How does a protein grip a surface where charged side chains mingle with greasy ones, and where a loop between helices offers little but backbone? Polar groups that give up water need new partners, while hydrocarbon needs a close fit. That is the problem posed by this site on a DUF2089 domain-containing protein from Clostridium luticellarii. Every structure and outcome here comes from computation, and no affinity has been measured.

The target reads: MGLVAADFEMSKFEYLTKDQLKFIEVFLKNRGNIKDVEKELGISYPTVRSKLDEVIAALGYNVSQSSKVDKKKIVDMLDRGEITADQAIKMMNE

Our starting binder, a nanobody, reads: QVQLVESGGGLVQAGGSLRLSCAVSGRTSSIYTMGWFRQAPGKEREFVATIVWKIGFTLYADSVKGRFTISRDTAKNMVFLQMNSLKIEDTALYYCAVILNYKGGDSSDESAYDYWGQGTQVTVSS

Co-folded model of the target and the binder:
């Protein structure tokens, strides 16, 4: 079998930045343990989550936003008096 | 317990480049992360870049991405900031800082840093 100089599909990982690749390495090495990733990279849990979402998107997949995060924001707005209860219910049902 | 000395600041024309250096001395075996921050007149000090000492993982402020590069030489205990395509708004006093004990949170937060240098002035003219 000879080496074929032909077009081949680039690995999705080849489009990631150097720091994104380091993030993945650390994430896998720690078997997804968020606290260990935070400690190794010097970043907070929300930042770990954000960087993971960025990698998922860079690989070409959809990033789902938590509906609980959206609902918490709506509840916080209601608690602060920024919206009415009727408005909050309408926002949560969209 | 750790001393930081910045150098390399100066006057440069817009579009130009400068390289800042920070030499770290003292108990350097415990360096966790090094960072660069800057403070323009009348403004709060802001994050520029950080590098995790052991693995070289970097973070950058959005305003400098693509123009600035942080790097380190662990053998010489030095951290560098290569600043290209300088803009007038990059004019500031630039500080080197170190984290010895990670306390949680983001290394982009200045409150995470244990020791600070005196700063080196970068002035960008039109």
């Amino acid at each position: 079998m000879g080496l074929v100089a032909a077009d081949f599909e680039m690995s999705k990982f080849e489009y990631l930045t150097k720091d994104q690749l380091k993030f993945i390495e650390v994430f896998l090495k720690n078997r997804g343990n968020i606290k260990d990733v935070e400690k190794e990279l010097g970043i907070s849990y929300p930042t770990v989550r954000s960087k993971l979402d960025e990698v998922i998107a860079a690989l070409g997949y959809n990033v789902s936003q938590s509906s609980k995060v959206d609902k918490k924001k709506i509840v916080d707005m209601l608690d602060r008096g920024e919206i009415t209860a009727d408005q909050a219910i309408k926002m949560m049902n969209e | 317990q750790v001393q930081l000395v910045e150098s390399g600041g100066g006057l440069v024309q817009a579009g130009g480049s400068l390289r800042l250096s920070c030499a770290v001395s003292g108990r350097t075996s415990s360096i966790y992360t090094m960072g660069w921050f800057r403070q323009a007149p009348g403004k709060e000090r802001e994050f520029v870049a950080t590098i995790v000492w052991k693995i070289g993982f970097t973070l950058y402020a959005d305003s400098v991405k693509g123009r600035f590069t942080i790097s380190r030489d662990t053998a010489k205990n030095m951290v560098f900031l290569q600043m290209n395509s300088l803009k007038i708004e990059d004019t500031a006093l630039y500080y080197c800082a170190v984290i010895l004990n990670y306390k949680g949170g983001d290394s982009s937060d200045e409150s995470a840093y244990d020791y600070w240098g005196q700063g080196t002035q970068v002035t960008v003219s039109s």

Numbering runs sequentially along each chain, without an antibody scheme. Each mutant is built on the incumbent, the best design so far, and compared with it.

Does F57W, in the binder's CDR2, give the target a stronger partner? Yes, a stronger one is predicted. Phenylalanine rests against target D19, K22, L41 and K51. Tryptophan gives up K22, reaches I43 and hydrogen-bonds to the backbone of D19. Its larger ring, with an NH to donate, seems to suit this partly greasy, partly polar patch. The mutant becomes the incumbent.

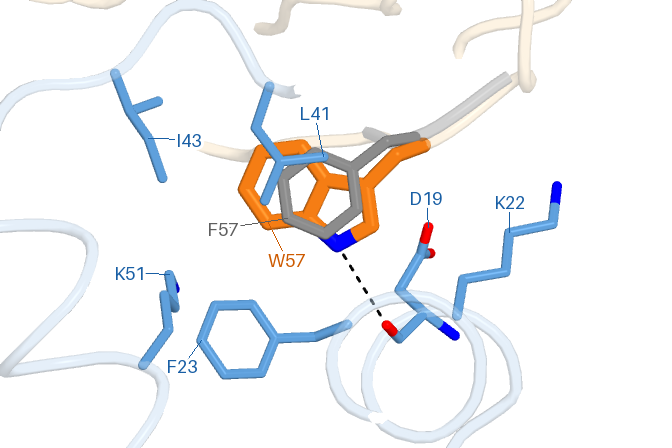
F57W overlaid near target D19, L41, I43 and K51, with the old side chain gray, the new one orange and target residues blue. In every panel, a dashed line is a polar contact in that particular model; only those that persist from model to model count as bonds in the text.

How does I55W with S107Q look for binding? Poor: predicted binding deteriorates sharply. In the incumbent, the backbone of I55 bonds to target K22, while S107 in CDR3 bonds twice to the backbone of target G42. The mutant finds no reliable pose, so we cannot tell which larger side chain is responsible.

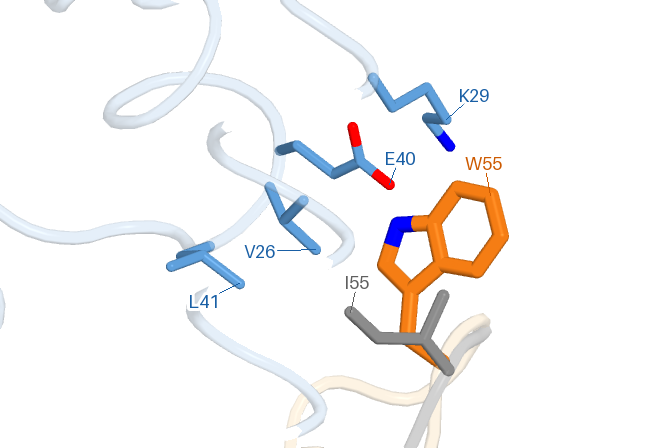
I55W overlaid near target V26, K29, E40 and L41.

Is binding preserved, improved or reduced following T58L with S107A? Greatly reduced, the model says. Leucine in CDR2 merely leans on target D19, where threonine made two hydrogen bonds, and alanine keeps only the backbone bond to G42. Binder Y32 and G56 also lose bonds, to G42 and K22. The loosening appears widespread, and either change could contribute.

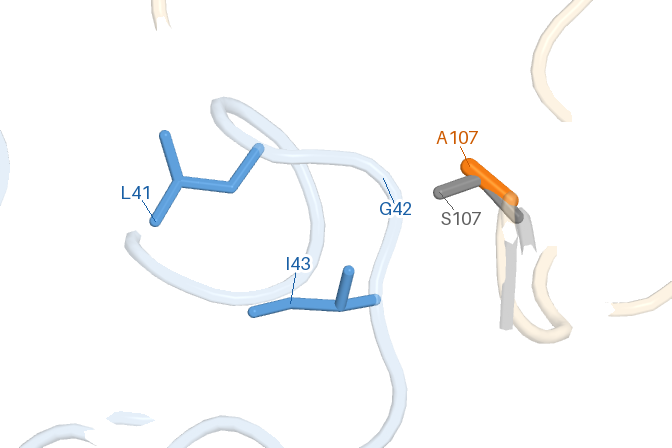
S107A beside target L41, G42 and I43.

Would G105R with D109A, both in CDR3, make a stronger partner? No, a roughly equivalent one is predicted. In this incumbent G105 only grazes the target's G42–S44 loop, and arginine just brushes G42. Position 109 makes no lasting contact either way. There is seemingly little to gain or lose, and the incumbent stays.

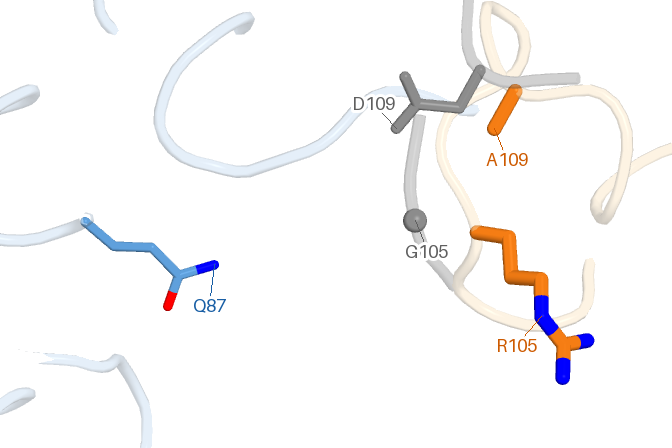
G105R and D109A, shown with target Q87.

What are the prospects for S107D alone? Poor, with a steep predicted decline. Serine's two bonds to target G42 give way to no dependable pose. A hydroxyl can donate a hydrogen bond to a backbone carbonyl and a carboxylate cannot, which may be part of the trouble.

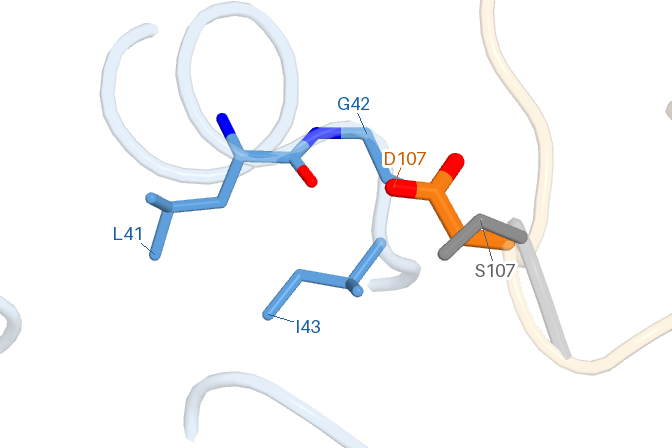
S107D overlaid near target L41, G42 and I43.

Does binding hold, rise or fall after L59I in CDR2? It falls a long way in the prediction. Both isomers scarcely reach target I43 and K51, so their own contacts do not explain it. Binder G56 does lose its backbone bond to K22, perhaps because branching nearer the main chain shifts the loop.

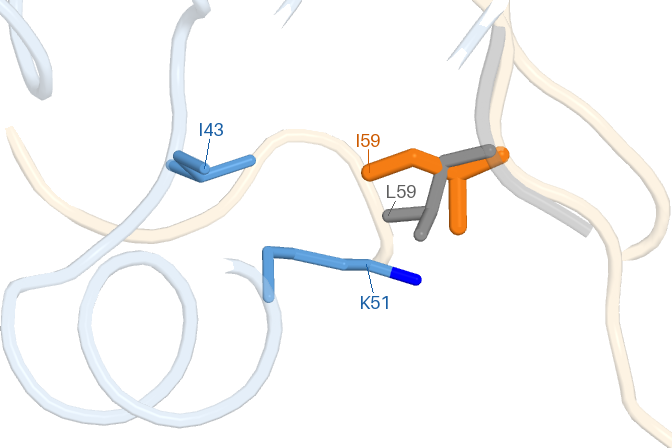
L59I near target I43 and K51.

Can I55Q offer the target a stronger partner? No, a far weaker one is expected, with no trustworthy pose. Isoleucine's bond to target K22 uses backbone, which glutamine also has, so that contact leaves the result unexplained. A compact, branched hydrocarbon may help hold CDR2 in shape.

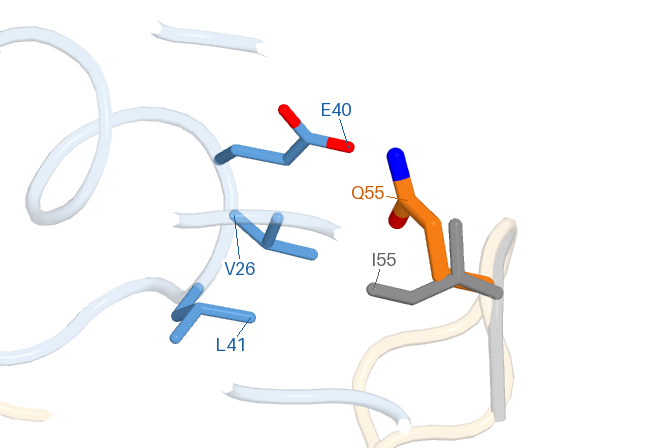
I55Q overlaid near target V26, E40 and L41.

How does Y102R with S107V look? Poor; modelled binding drops heavily. The ring of Y102 in CDR3 lies against target K39 and G42. Arginine would bring positive charge near that lysine, and valine removes the hydroxyl at 107. Without a credible pose, both remain suspects.

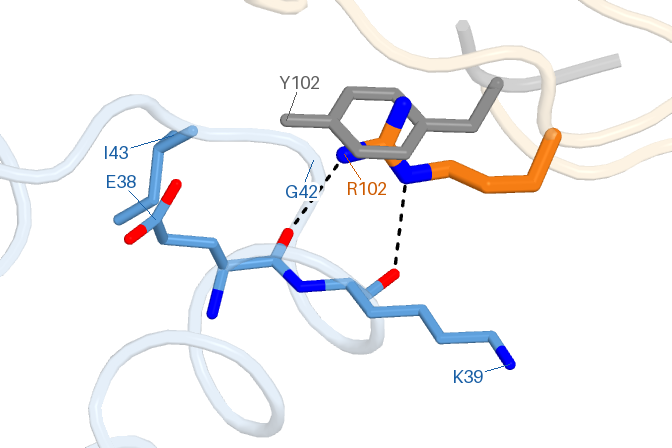
Y102R near target E38, K39, G42 and I43.

Is binding maintained, improved or reduced by T58S with Y102F? Improved, by prediction. Serine keeps the backbone bond to target D19 but drops the side-chain one. Phenylalanine stays on G42 while leaving K39, and binder L59 now meets T47. Trimming may let the loops settle better, though neither change can claim the credit alone. Both enter the incumbent.

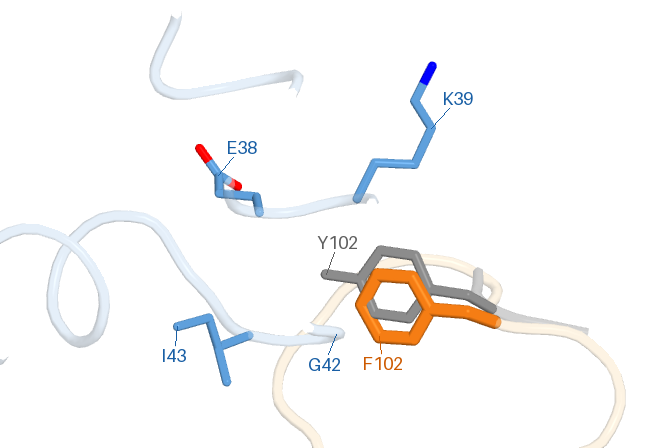
Y102F beside target E38, K39, G42 and I43.

Does Y32F with S58H make a stronger partner? Yes, in the model it does. In CDR1, Y32 bonds to the backbone of target K39 and G42; phenylalanine forfeits those bonds and spreads its contact from G42 to E40 and L41. Histidine restores a side-chain bond to D19 and presses against it, while binder W57 loses touch with F23. Broader packing plausibly outweighs the losses, and we carry both changes forward.

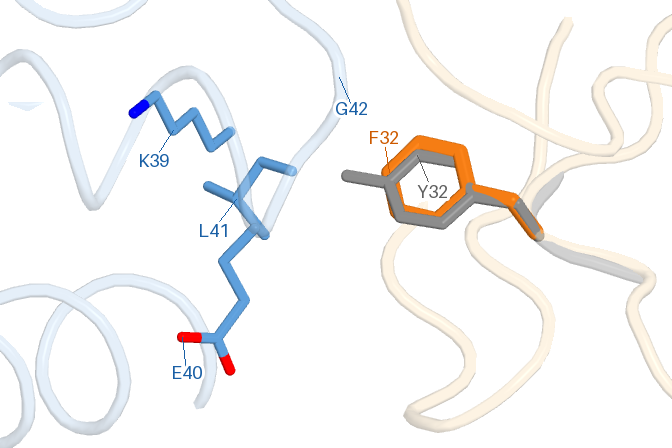
Y32F overlaid beside target K39, E40, L41 and G42.

What is the outlook for F102L with G105D? Poor: computed binding worsens greatly. In this incumbent, F102 covers target K39 and G42, and G105 bonds backbone to backbone with S44. The mutant has no convincing pose. Losing the flat ring, losing glycine's flexibility or adding charge could each matter.

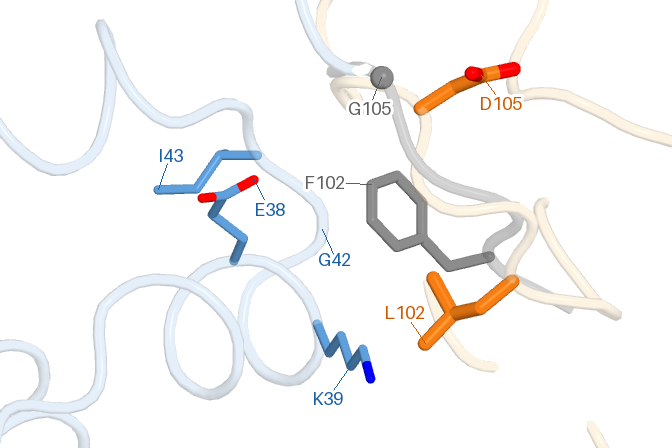
F102L and G105D overlaid near target E38, K39, G42 and I43.

Is binding preserved, improved or reduced following V52A with W57F? Reduced, we predict. V52 in CDR2 sits against target L41, which alanine hardly reaches. Phenylalanine picks up F23 but surrenders I43 and the bond to D19, and binder F32 leaves E40. Both changes shrink the cover around L41, a likely cost that agrees with the earlier gain from tryptophan.

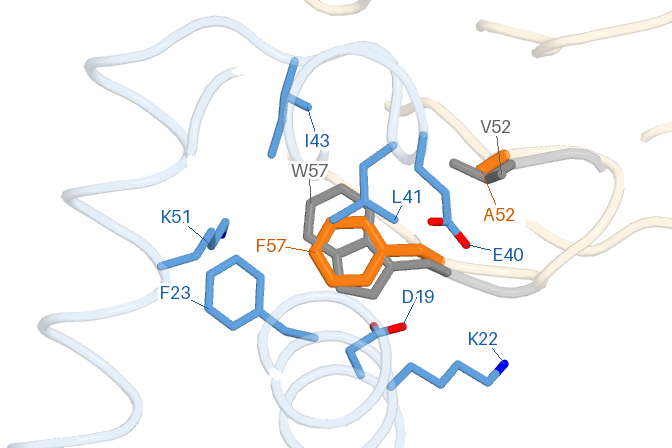
W57F and V52A near target D19, F23, L41, I43 and K51.

Might V52P with D106Y give a stronger partner? No, a much weaker one is predicted, lacking a settled pose. D106 in CDR3 touches target I43 and hydrogen-bonds to S44, both backbone and side chain, and to T47. Tyrosine is unlikely to reproduce that compact network, and proline constrains the backbone where valine meets L41. Their effects cannot be separated.

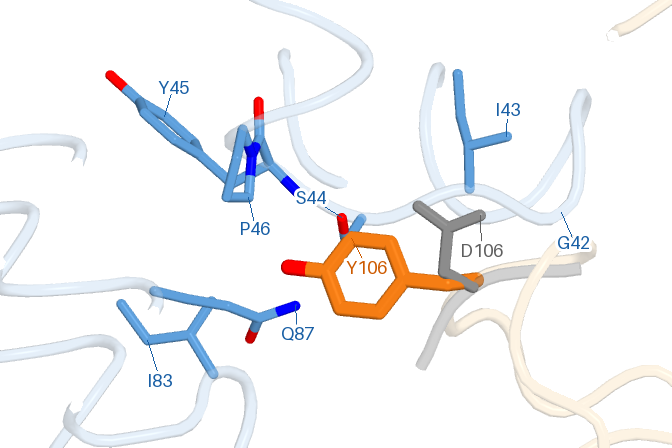
D106Y overlaid near target G42, I43, S44, Y45 and P46.

How does H58N with G105V look for binding? Poor, with a large predicted loss. Asparagine keeps all of histidine's contacts with target D19. Valine loses glycine's backbone bond to S44 and only skims G42, although binder F102 gains E38. Suspicion falls on 105, but the pair does not prove it.

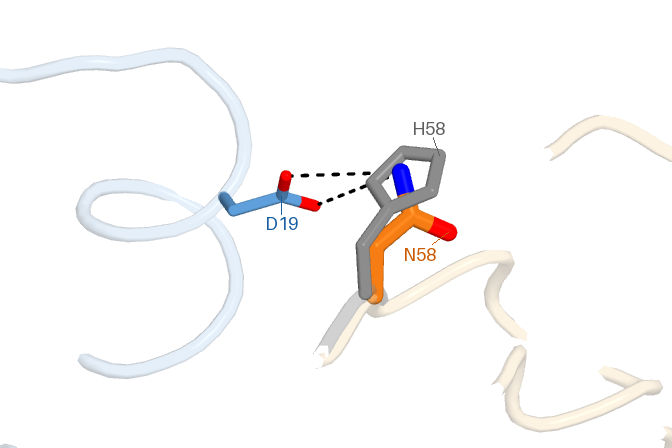
H58N beside target D19.

Does binding hold, rise or fall with F102E and S107T? It is computed to fall sharply, and no pose is convincing. Glutamate replaces the ring on target K39 and G42 with a charge near acidic E38 and E40. Threonine keeps a hydroxyl at 107 but adds a methyl. Repulsion and crowding are both possible.

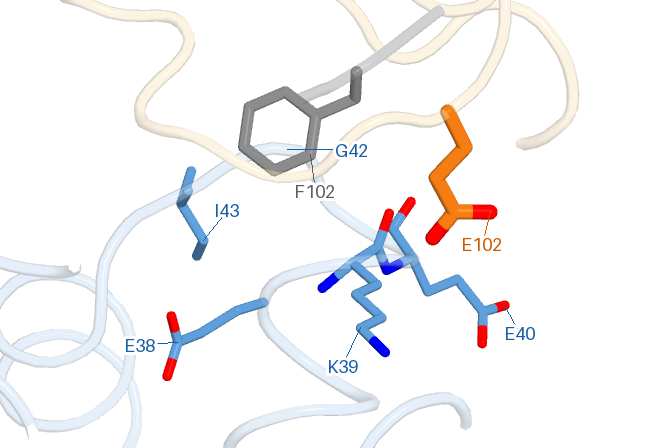
F102E overlaid near target E38, K39, E40, G42 and I43.

Is F102Y with S107Q a stronger partner? No, a far weaker one in the prediction. Tyrosine keeps the contacts with target K39 and G42. Glutamine trades serine's side-chain bond to G42 for one to the backbone of L41, and lies against G42 and I43. Meanwhile binder F32 loses E40 and G56 loses K22. New local contacts may come at the expense of the overall fit.

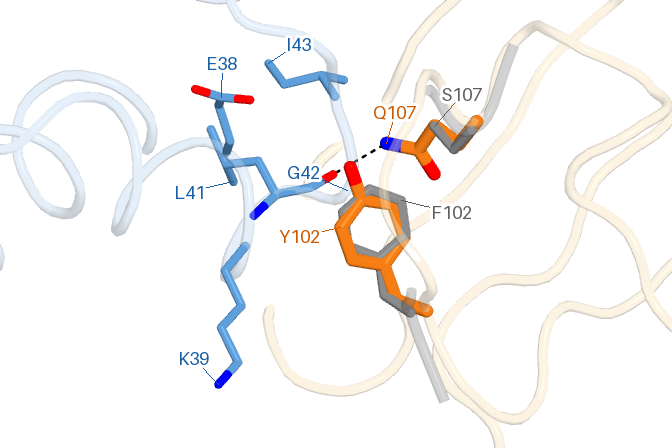
F102Y and S107Q near target E38, K39, L41, G42 and I43.

How does G105T look? Poor: predicted binding declines. As with valine, the backbone bond to target S44 disappears and binder F102 gains E38; G56 also loses its bond to K22. Glycine seems to matter when it bonds to S44, which it was not doing in the incumbent that tolerated arginine.

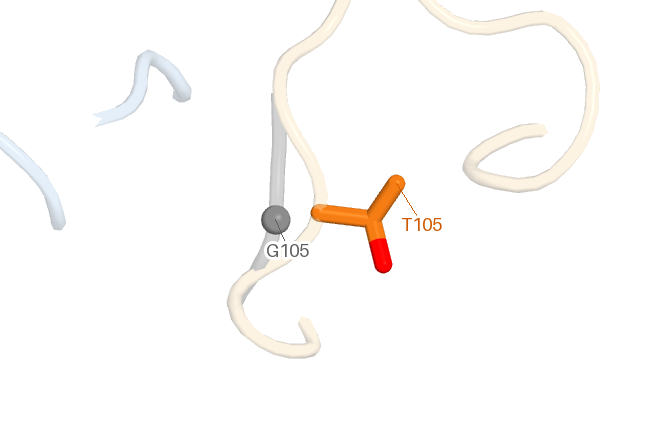
G105T, with no target residue close enough to be drawn.

The best design therefore carries Y32F, F57W, T58H and Y102F. It has a confidently modelled interface and is predicted to bind far better than the start.

Its sequence reads: QVQLVESGGGLVQAGGSLRLSCAVSGRTSSIFTMGWFRQAPGKEREFVATIVWKIGWHLYADSVKGRFTISRDTAKNMVFLQMNSLKIEDTALYYCAVILNFKGGDSSDESAYDYWGQGTQVTVSS

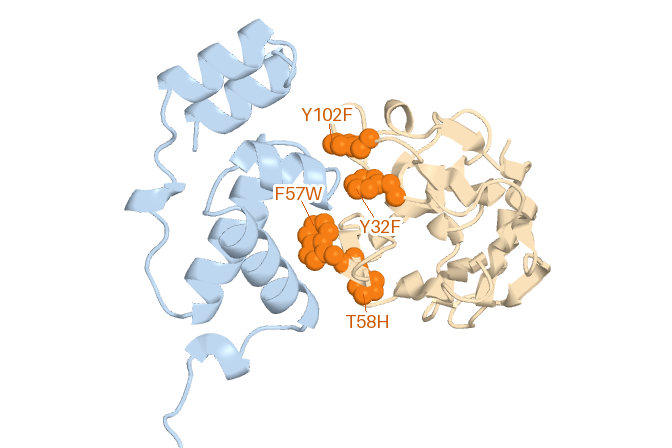
The final complex, with the target pale blue, the binder pale orange and side chains that differ from the start as orange spheres.

So what does this target want? The predictions favor aromatic rings at binder 32 and 102 around target G42, phenylalanine in the best design, with valine at 52 and tryptophan at 57 covering L41. Tryptophan has the clearest support, having been introduced alone. At 58 they favor a polar residue such as histidine facing D19, while the backbone of I55 and G56 holds K22. Along the target's loop they favor small residues: glycine at 105 to reach S44, aspartate at 106 for S44 and T47, and serine at 107 for G42.

They argue against replacing S107, since every mutant that does so fares far worse, although only aspartate is tried alone. They also discourage disturbing I55 or L59, branching at 105 and, less certainly, losing the ring at 102. Framework K65 remains close to the like charge of target K51, a possible repulsion left untested.